# Designing a minibinder against an Hpt domain

Our target was an Hpt domain-containing protein from Pseudaminobacter arsenicus, or possibly a single domain of it. The site was a largely helical surface with adjoining loops.

The target sequence: MAASWQHDRKFKISSDPFSPLRLRFLTRCRDHLATLKAVKHSGGALAATDDALVRTVHSLSGAGGTFGFHELSERAYRLETLLLAETKADPVELGAALDALIQQIEIVLE

We began with this 85-residue minibinder: MSKLKKIILKMLKLFAQILELMKKNDEASKEKAAKLLKELLEYDDKYFFEDFEEEEEEESNPEPYRAYRAKQRKFANKIRKYLSR

Computed backbone of the complex, before any changes:
């Protein structure tokens, strides 16, 4: 069903050269979700020293916005802003932003 | 000019080229735009943070990055509108 439905959708918009890039982005979202959940499981310890988290949210914010995943992009941008702020963000605020991003990725991947 | 600023200028040039091609909306222009968008996304993922770490050793200054992000978000919104036509 899903694979067949996806094939039919692709065929109906086969003149859209951006569809392969959008699919690549969605495939990478599974890897990004795993990274974000690992950070959440660690209680945030990895986030303090891990450039991978910043790279992940930067990628989600930029590519998400480009491919029409506005809410995903906004939640990724919020977390990115907190991580790169000159003033250390409140851990509760960071945790809430991380949870909101994870939830949105799960919605997108449904 | 610092490496970070050079990277930002290259990305902004690619954004502008992609947007111009998408305005034309013919099939050849869309194919070129898609190829440039692929290049931009790969460049942003691969090189941005490696070269950014070198720049941070000198001084921490977020202003060029924040200006870039603001333009990137405006660009993404314009692309989204064209894709939804």
């Amino acid at each position: 069903m899903a694979a067949s439905w996806q094939h039919d959708r692709k065929f109906k918009i086969s003149s859209d050269p951006f569809s392969p890039l959008r699919l690549r982005f969605l495939t990478r979202c599974r890897d990004h979700l795993a990274t974000l959940k690992a950070v959440k499981h660690s209680g945030g310890a990895l986030a303090a020293t891990d450039d991978a988290l910043v790279r992940t949210v930067h990628s989600l914010s930029g590519a998400g916005g480009t491919f029409g995943f506005h809410e995903l992009s906004e939640r990724a941008y919020r977390l990115e802003t907190l991580l790169l702020a000159e003033t250390k963000a409140d851990p509760v605020e960071l945790g809430a932003a991380l949870d909101a991003l994870i939830q949105q990725i799960e919605i997108v991947l449904e | 000019m610092s490496k970070l600023k050079k990277i930002i200028l290259k990305m902004l040039k690619l954004f502008a080229q992609i947007l111009e091609l998408m305005k034309k909306n013919d099939e050849a222009s869309k194919e070129k735009a898609a190829k440039l968008l692929k290049e931009l996304l790969e460049y942003d993922d691969k090189y941005f943070f490696e070269d950014f770490e070198e720049e941070e050793e000198e001084e921490s200054n977020p202003e060029p990055y924040r200006a870039y992000r603001a333009k990137q978000r405006k660009f993404a919104n314009k692309i989204r509108k064209y894709l939804s036509r």

At one end of the site, target Pro17, Phe18, Leu21 and Phe67 formed a hydrophobic patch. The remainder was more polar, with target His58, the basic Arg24, Arg28 and Arg55, and the acidic Glu74 and Glu80. The binder met this surface mainly with its second and third helices. Every structure and binding outcome here was computed, not measured. Each trial started from the best design so far, the incumbent.

## Trial 1: D44A+R66F

Binder Asp44, on helix 2, lay against target His58 and hydrogen-bonded to it. Binder Arg66, on helix 3, only grazed target Glu86.

D44A+R66F, compared with the starting design, was predicted to reduce affinity sharply, and was dropped. No reliable bound arrangement emerged. Alanine cannot make the side-chain bond to His58, which may explain the loss, although the new phenylalanine could also have contributed.

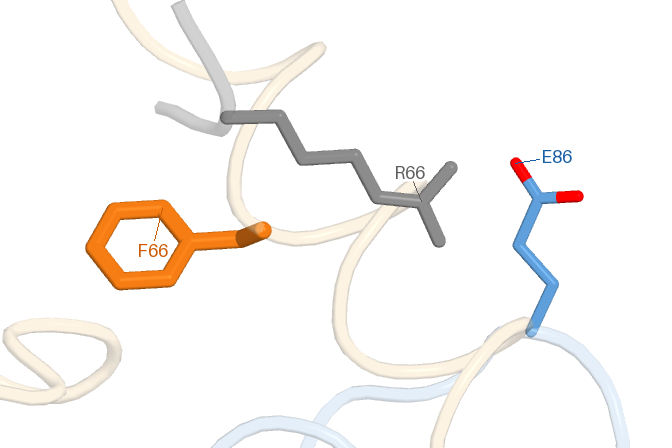
R66F near target Glu86, overlaid on the earlier pose, with the old side chain gray, the new one orange and target residues blue. Here and below, any dashes link polar atoms that lie close in one sampled model; the text goes by what most predictions agree on, which may be fewer bonds.

## Trial 2: E42D+P62R

Binder Glu42, on helix 2, just reached target Arg24, while binder Pro62, on helix 3, brushed target Glu86.

Now, when it came to E42D+P62R, predicted binding got much better, and this became the incumbent. Asp42 formed a salt bridge with target Arg24, and Arg62 lightly touched target Leu84, Ala85 and Glu86. The shorter acid may have placed its charge better, and arginine may have suited the acidic loop, but neither change was tested alone.

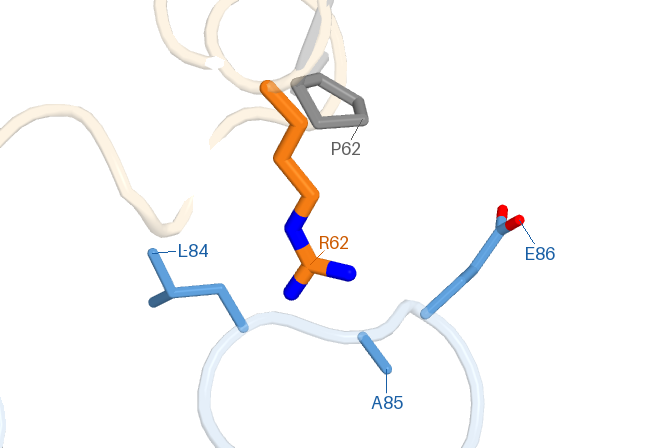
P62R beside target Leu84, Ala85 and Glu86.

## Trial 3: A34P+F48L

Both changes fell on helix 2, where binder Ala34 rested against target Pro17 and Phe18, and binder Phe48 against target His58.

In the A34P+F48L variant, the modelled interaction was weakened, so the incumbent stayed. The binder shifted: Pro34 kept the same partners, but Leu48 met target His32, Arg55 and Ser59 instead of His58. Proline tends to distort helices, and leucine offers histidine no aromatic face, so either could have been responsible.

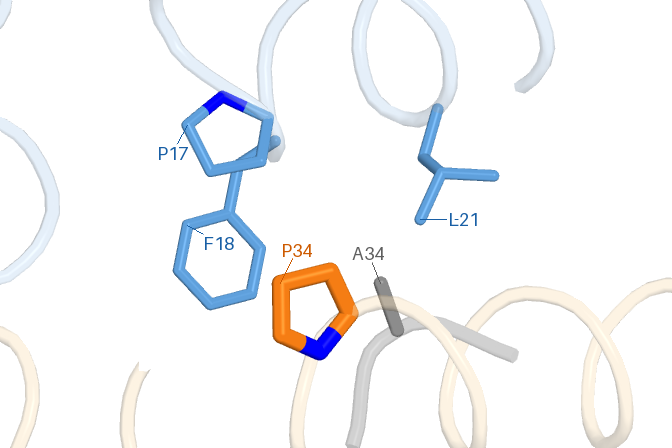
A34P beside target Pro17, Phe18 and Leu21.

## Trial 4: R62N

Binder Arg62 had only glancing contact with the target loop around Leu84, Ala85 and Glu86.

R62N appeared roughly inconsequential for predicted binding, and arginine stayed. Asn62 hydrogen-bonded to the backbone of target Leu84. This suggested that a neutral polar side chain could serve about as well as a positive one at this edge.

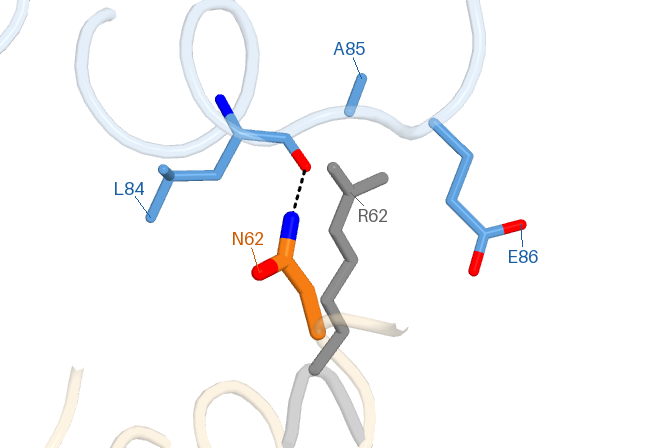
R62N with target Leu84, Ala85 and Glu86.

## Trial 5: L41I

Binder Leu41, on helix 2, sat against target Phe67 in the hydrophobic patch.

As a result of L41I, computed affinity more or less held, and the incumbent remained. Ile41 still met Phe67, as one might expect of an equally large hydrophobic residue. Elsewhere, binder Phe48 reached target Arg55 and binder Arg80 hydrogen-bonded to target His70, without evident benefit.

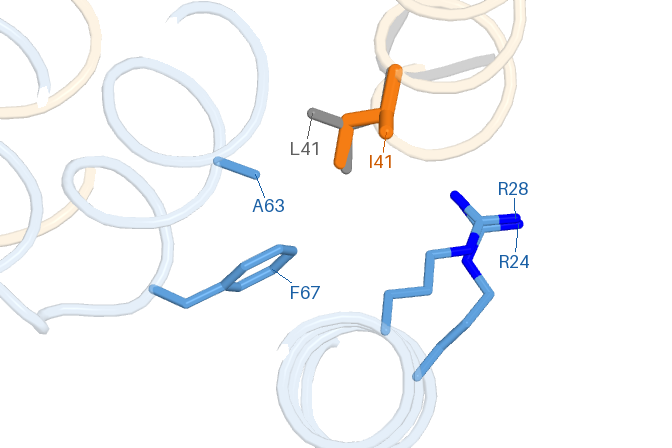
L41I among target Arg24, Arg28, Ala63 and Phe67.

## Trial 6: N77R

Binder Asn77, on helix 3, had no lasting contact with the target.

Following N77R, the binder was predicted to bind more strongly, and the change was carried forward. Arg77 found no steady partner either, and binder Ala76 lost touch with target Thr66. The contacts did not explain this gain.

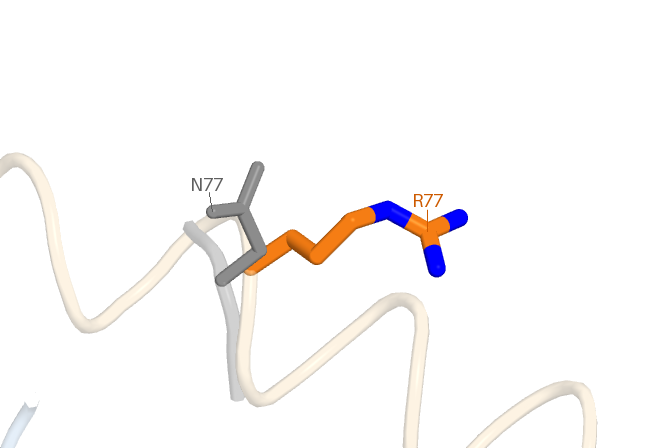
N77R, with no target residue near enough to be drawn.

## Trial 7: R62M+Y65S

Binder Arg62 now leaned on target Leu84 and hydrogen-bonded to its backbone. A turn along helix 3, binder Tyr65 nestled against target His58, Glu80 and Leu84, hydrogen-bonding to the histidine and the glutamate.

R62M+Y65S, compared with the incumbent, was predicted to reduce affinity greatly, and was discarded. The variant could not be placed with confidence. Serine was probably too short to replace the tyrosine ring and hydroxyl, while methionine also gave up arginine's hydrogen-bond donors.

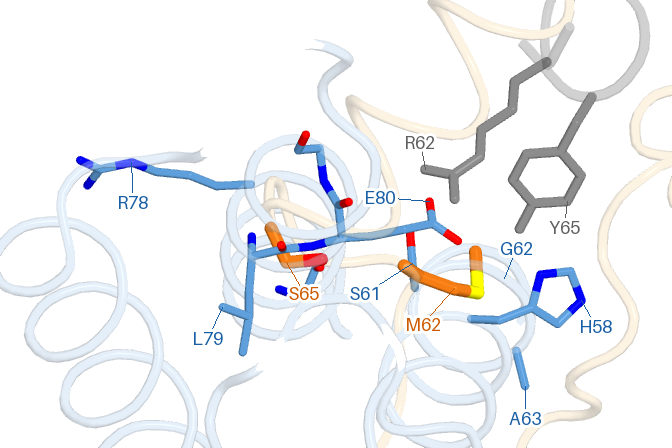
R62M+Y65S overlaid on the earlier pose, with target residues including His58, Ser61 and Glu80.

## Trial 8: A34Q

Back on helix 2, the small binder Ala34 touched target Pro17 and Phe18.

When it came to A34Q, predicted binding stayed about where it was, and alanine was retained. Gln34 hydrogen-bonded to the backbone of target Pro17, a residue that binder Met22 and Lys30 now also touched. Binder Ile79 moved from target Thr66 to Phe18, while binder Leu83 lost Phe18. The gains and losses may have cancelled.

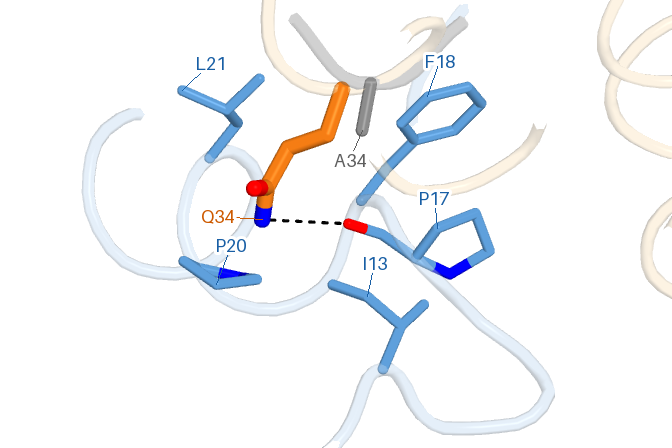
A34Q near target Ile13, Pro17, Phe18, Pro20 and Leu21.

## Trial 9: L41I+R69Q

Binder Leu41 contacted target Phe67. Binder Arg69, on helix 3, lay along target His58 and Tyr77, hydrogen-bonded to the His58 backbone and formed a salt bridge with target Glu80.

In the L41I+R69Q variant, the modelled interaction was strengthened, giving a new incumbent. Ile41 kept Phe67, while Gln69 kept Tyr77 and hydrogen-bonded to Glu80. Binder Met22 and Lys30 gained target Pro17 as Ala34 lost it; binder Gln72 reached target Gly62, and binder Ile79 left target Thr66.

Since L41I alone had made little difference in an earlier incumbent, R69Q was the likelier contributor. Its smaller side chain perhaps let helix 3 settle closer.

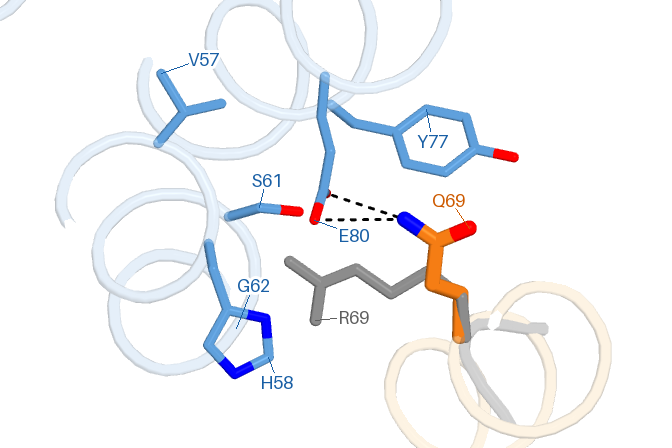
R69Q among target Val57, His58, Ser61, Gly62, Tyr77 and Glu80.

## Trial 10: E27S+F48E

On helix 2, binder Glu27 had no regular target partner, whereas binder Phe48 lay against target Arg55 and His58.

E27S+F48E appeared highly detrimental to predicted binding, and was set aside. There was no dependable pose to inspect. Replacing an interface ring with a carboxylate, which is costly to bury, seemed the likelier cause, although it was not isolated.

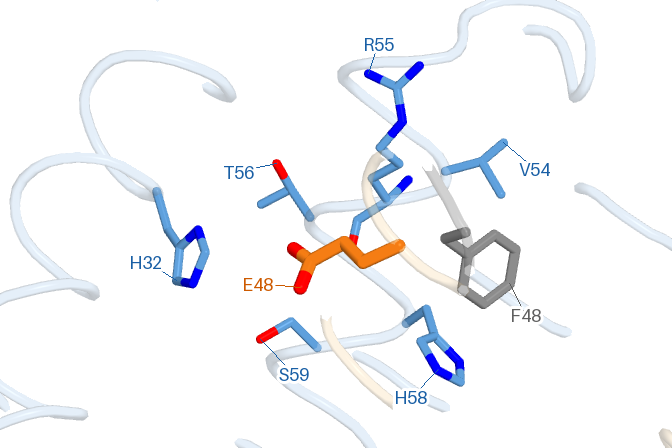
F48E overlaid on the earlier pose, near target His32, Arg55, His58 and Ser59.

## Trial 11: R62K+Y65R

Binder Arg62 hydrogen-bonded to the backbone of target Leu84 and Ala85. Binder Tyr65 still bridged target His58 and Glu80 while touching Leu84.

As a result of R62K+Y65R, computed affinity decreased steeply, and the incumbent stood. The bound position was uncertain. Although arginine could in principle pair with target Glu80, its flexible chain probably could not reproduce the tyrosine's fit. The lysine's share remained unknown.

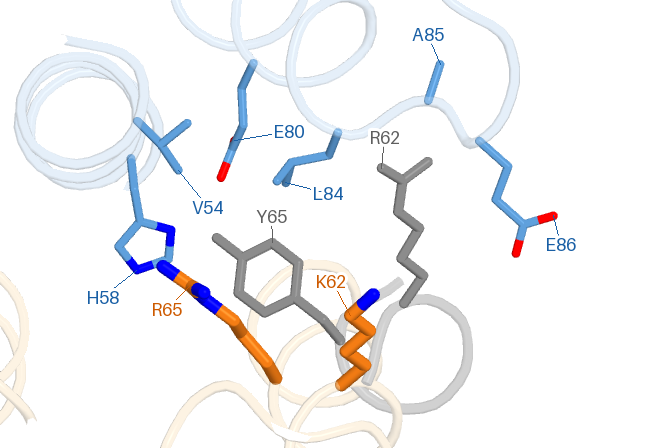
R62K+Y65R with target Val54, His58, Glu80, Leu84, Ala85 and Glu86.

## Trial 12: F49L

Binder Phe49, on helix 2, rested on target Arg55.

Following F49L, the binder was expected to bind about as strongly as before, and phenylalanine stayed. Leu49 touched target Val54, Arg55 and His58, and binder Asp45 gained a hydrogen bond to target Ser59. Nonpolar bulk apparently sufficed here without an aromatic ring.

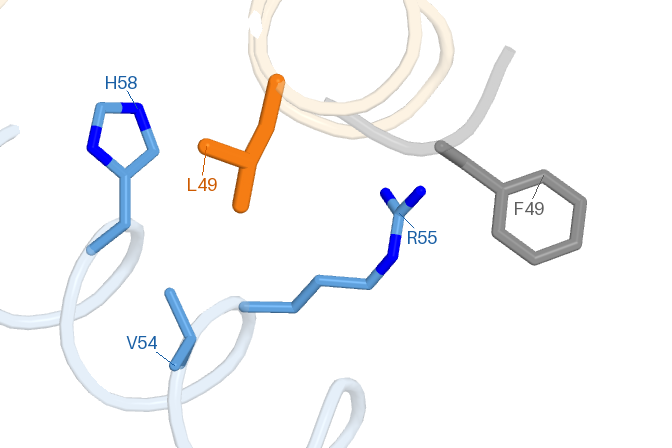
F49L beside target Val54, Arg55 and His58, with the old binder overlaid on the new pose.

## Trial 13: F49Y+R73Q

Binder Phe49 touched target Arg55. On helix 3, binder Arg73 formed a salt bridge with target Glu74 and lay against target Tyr77.

F49Y+R73Q, compared with the incumbent, was predicted to reduce affinity, and was not kept. Tyr49 retained Arg55. Gln73 retained Tyr77 but exchanged the salt bridge for hydrogen bonds to target Ser61. Binder Arg80 also lost its bond to the target Thr66 backbone, and binder Leu83 left target Asp16. The missing charge pair was a plausible cause, though the added hydroxyl could not be excluded.

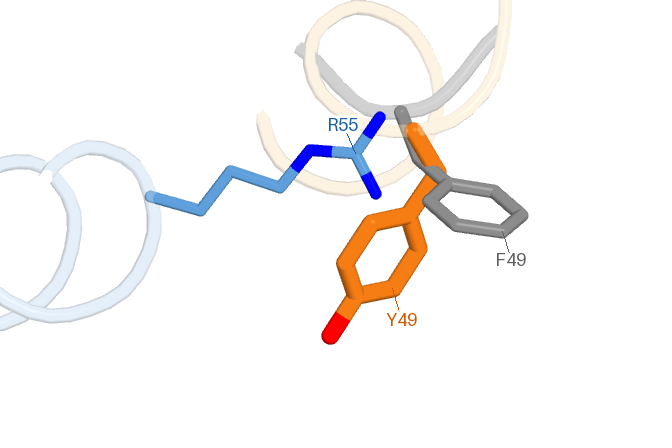
F49Y beside target Arg55.

## Trial 14: E27K+K38R

Binder Glu27 made no steady target contact. Further along helix 2, binder Lys38 touched target Leu21, close to the like charge of target Arg24.

Now, with E27K+K38R, predicted binding got worse, and the incumbent stayed. Lys27 found no partner, and Arg38 kept both the Leu21 contact and the positive neighbor. Binder Met22 and Lys30 lost target Pro17, and binder Ala33 lost target Phe18, although binder Ala34, Asp45 and Ile79 gained contacts. Poorer seating on the target loop was possible, but the contacts gave no clear answer.

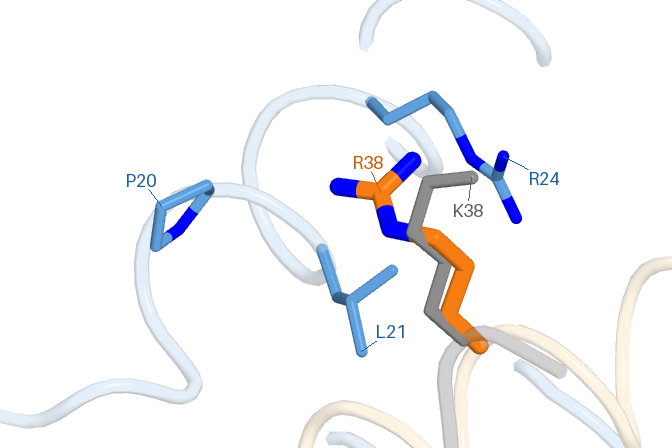
K38R near target Pro20, Leu21 and Arg24.

## Trial 15: K30W+Y65V

Binder Lys30, on helix 2, touched target Pro17, and binder Tyr65 occupied its place among target His58, Glu80 and Leu84.

In the K30W+Y65V variant, the modelled interaction was severely weakened, and both changes were dropped. No trustworthy complex emerged. Valine lacks tyrosine's reach and hydroxyl, which probably mattered, though the bulky tryptophan might also have crowded the target loop.

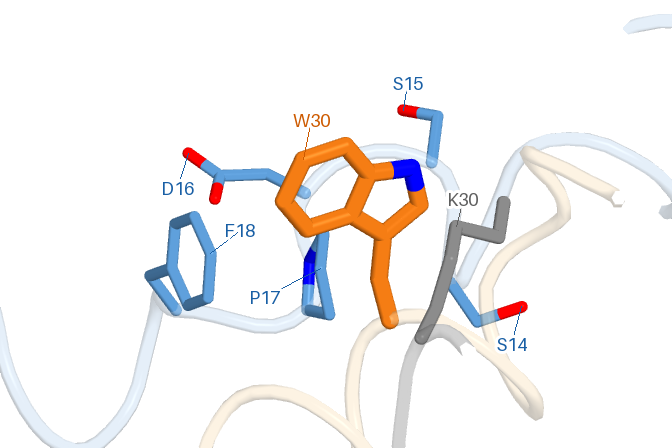
K30W overlaid on the earlier pose, beside target Ser14, Ser15, Asp16, Pro17 and Phe18.

## Trial 16: F49D+Q72I

Binder Phe49 lay on target Arg55, and binder Gln72, on helix 3, against target Gly62.

F49D+Q72I appeared strongly detrimental to predicted binding, leaving the incumbent in place. The new contacts could not be assigned reliably. Aspartate removed the nonpolar bulk that leucine had preserved, while branched isoleucine may have fitted poorly against the target helix. Either could account for the loss.

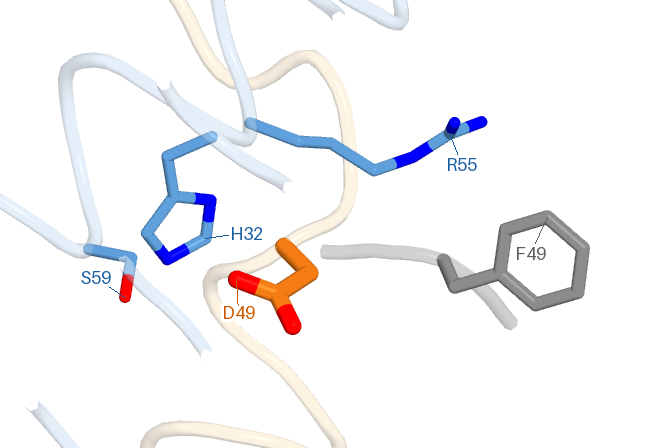
F49D overlaid on the earlier pose, near target His32, Arg55 and Ser59.

## What this target wanted

The best design came from trial 9 and carried L41I+E42D+P62R+R69Q+N77R. It was predicted to bind far better than the start, with a confidently modelled interface.

Its sequence: MSKLKKIILKMLKLFAQILELMKKNDEASKEKAAKLLKELIDYDDKYFFEDFEEEEEEESNREPYRAYQAKQRKFARKIRKYLSR

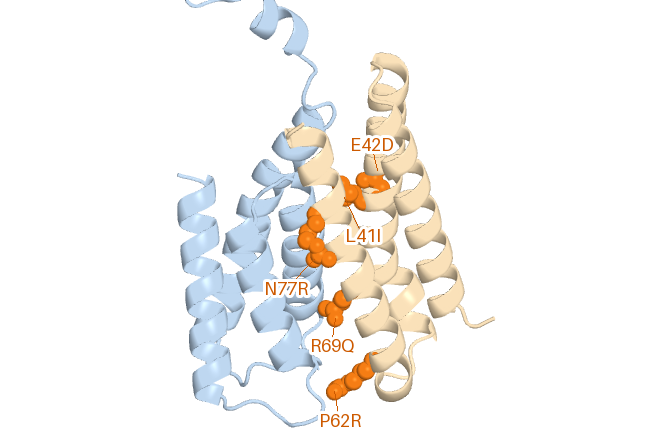
The final complex, with the target pale blue, the binder pale orange and side chains that differ from the start as orange spheres.

The predictions favored a binder that covered the hydrophobic patch and paired with the surrounding charges. Binder Met22, Leu37, Ile79 and Leu83, never varied, gathered around target Phe18, while either leucine or isoleucine at binder position 41 suited target Phe67. Binder Asp42, Asp45 and Arg73 paired with target Arg24, Arg28 and Glu74, respectively.

Around target His58 and Glu80, the favored binder side chains were aspartate at 44, phenylalanine at 48, tyrosine at 65 and glutamine at 69. Binder position 49 accepted phenylalanine or leucine, and 62 accepted the hydrogen-bond donors arginine or asparagine. Arginine at 77 was favored for no visible reason.

The predictions disfavored variants that replaced binder Tyr65, removed Asp44 or put an acid at 48 or 49. Smaller losses accompanied A34P+F48L, F49Y+R73Q and E27K+K38R. All of these warnings came from paired changes, but the one that recurred most was to keep the tyrosine bridging target His58 and Glu80.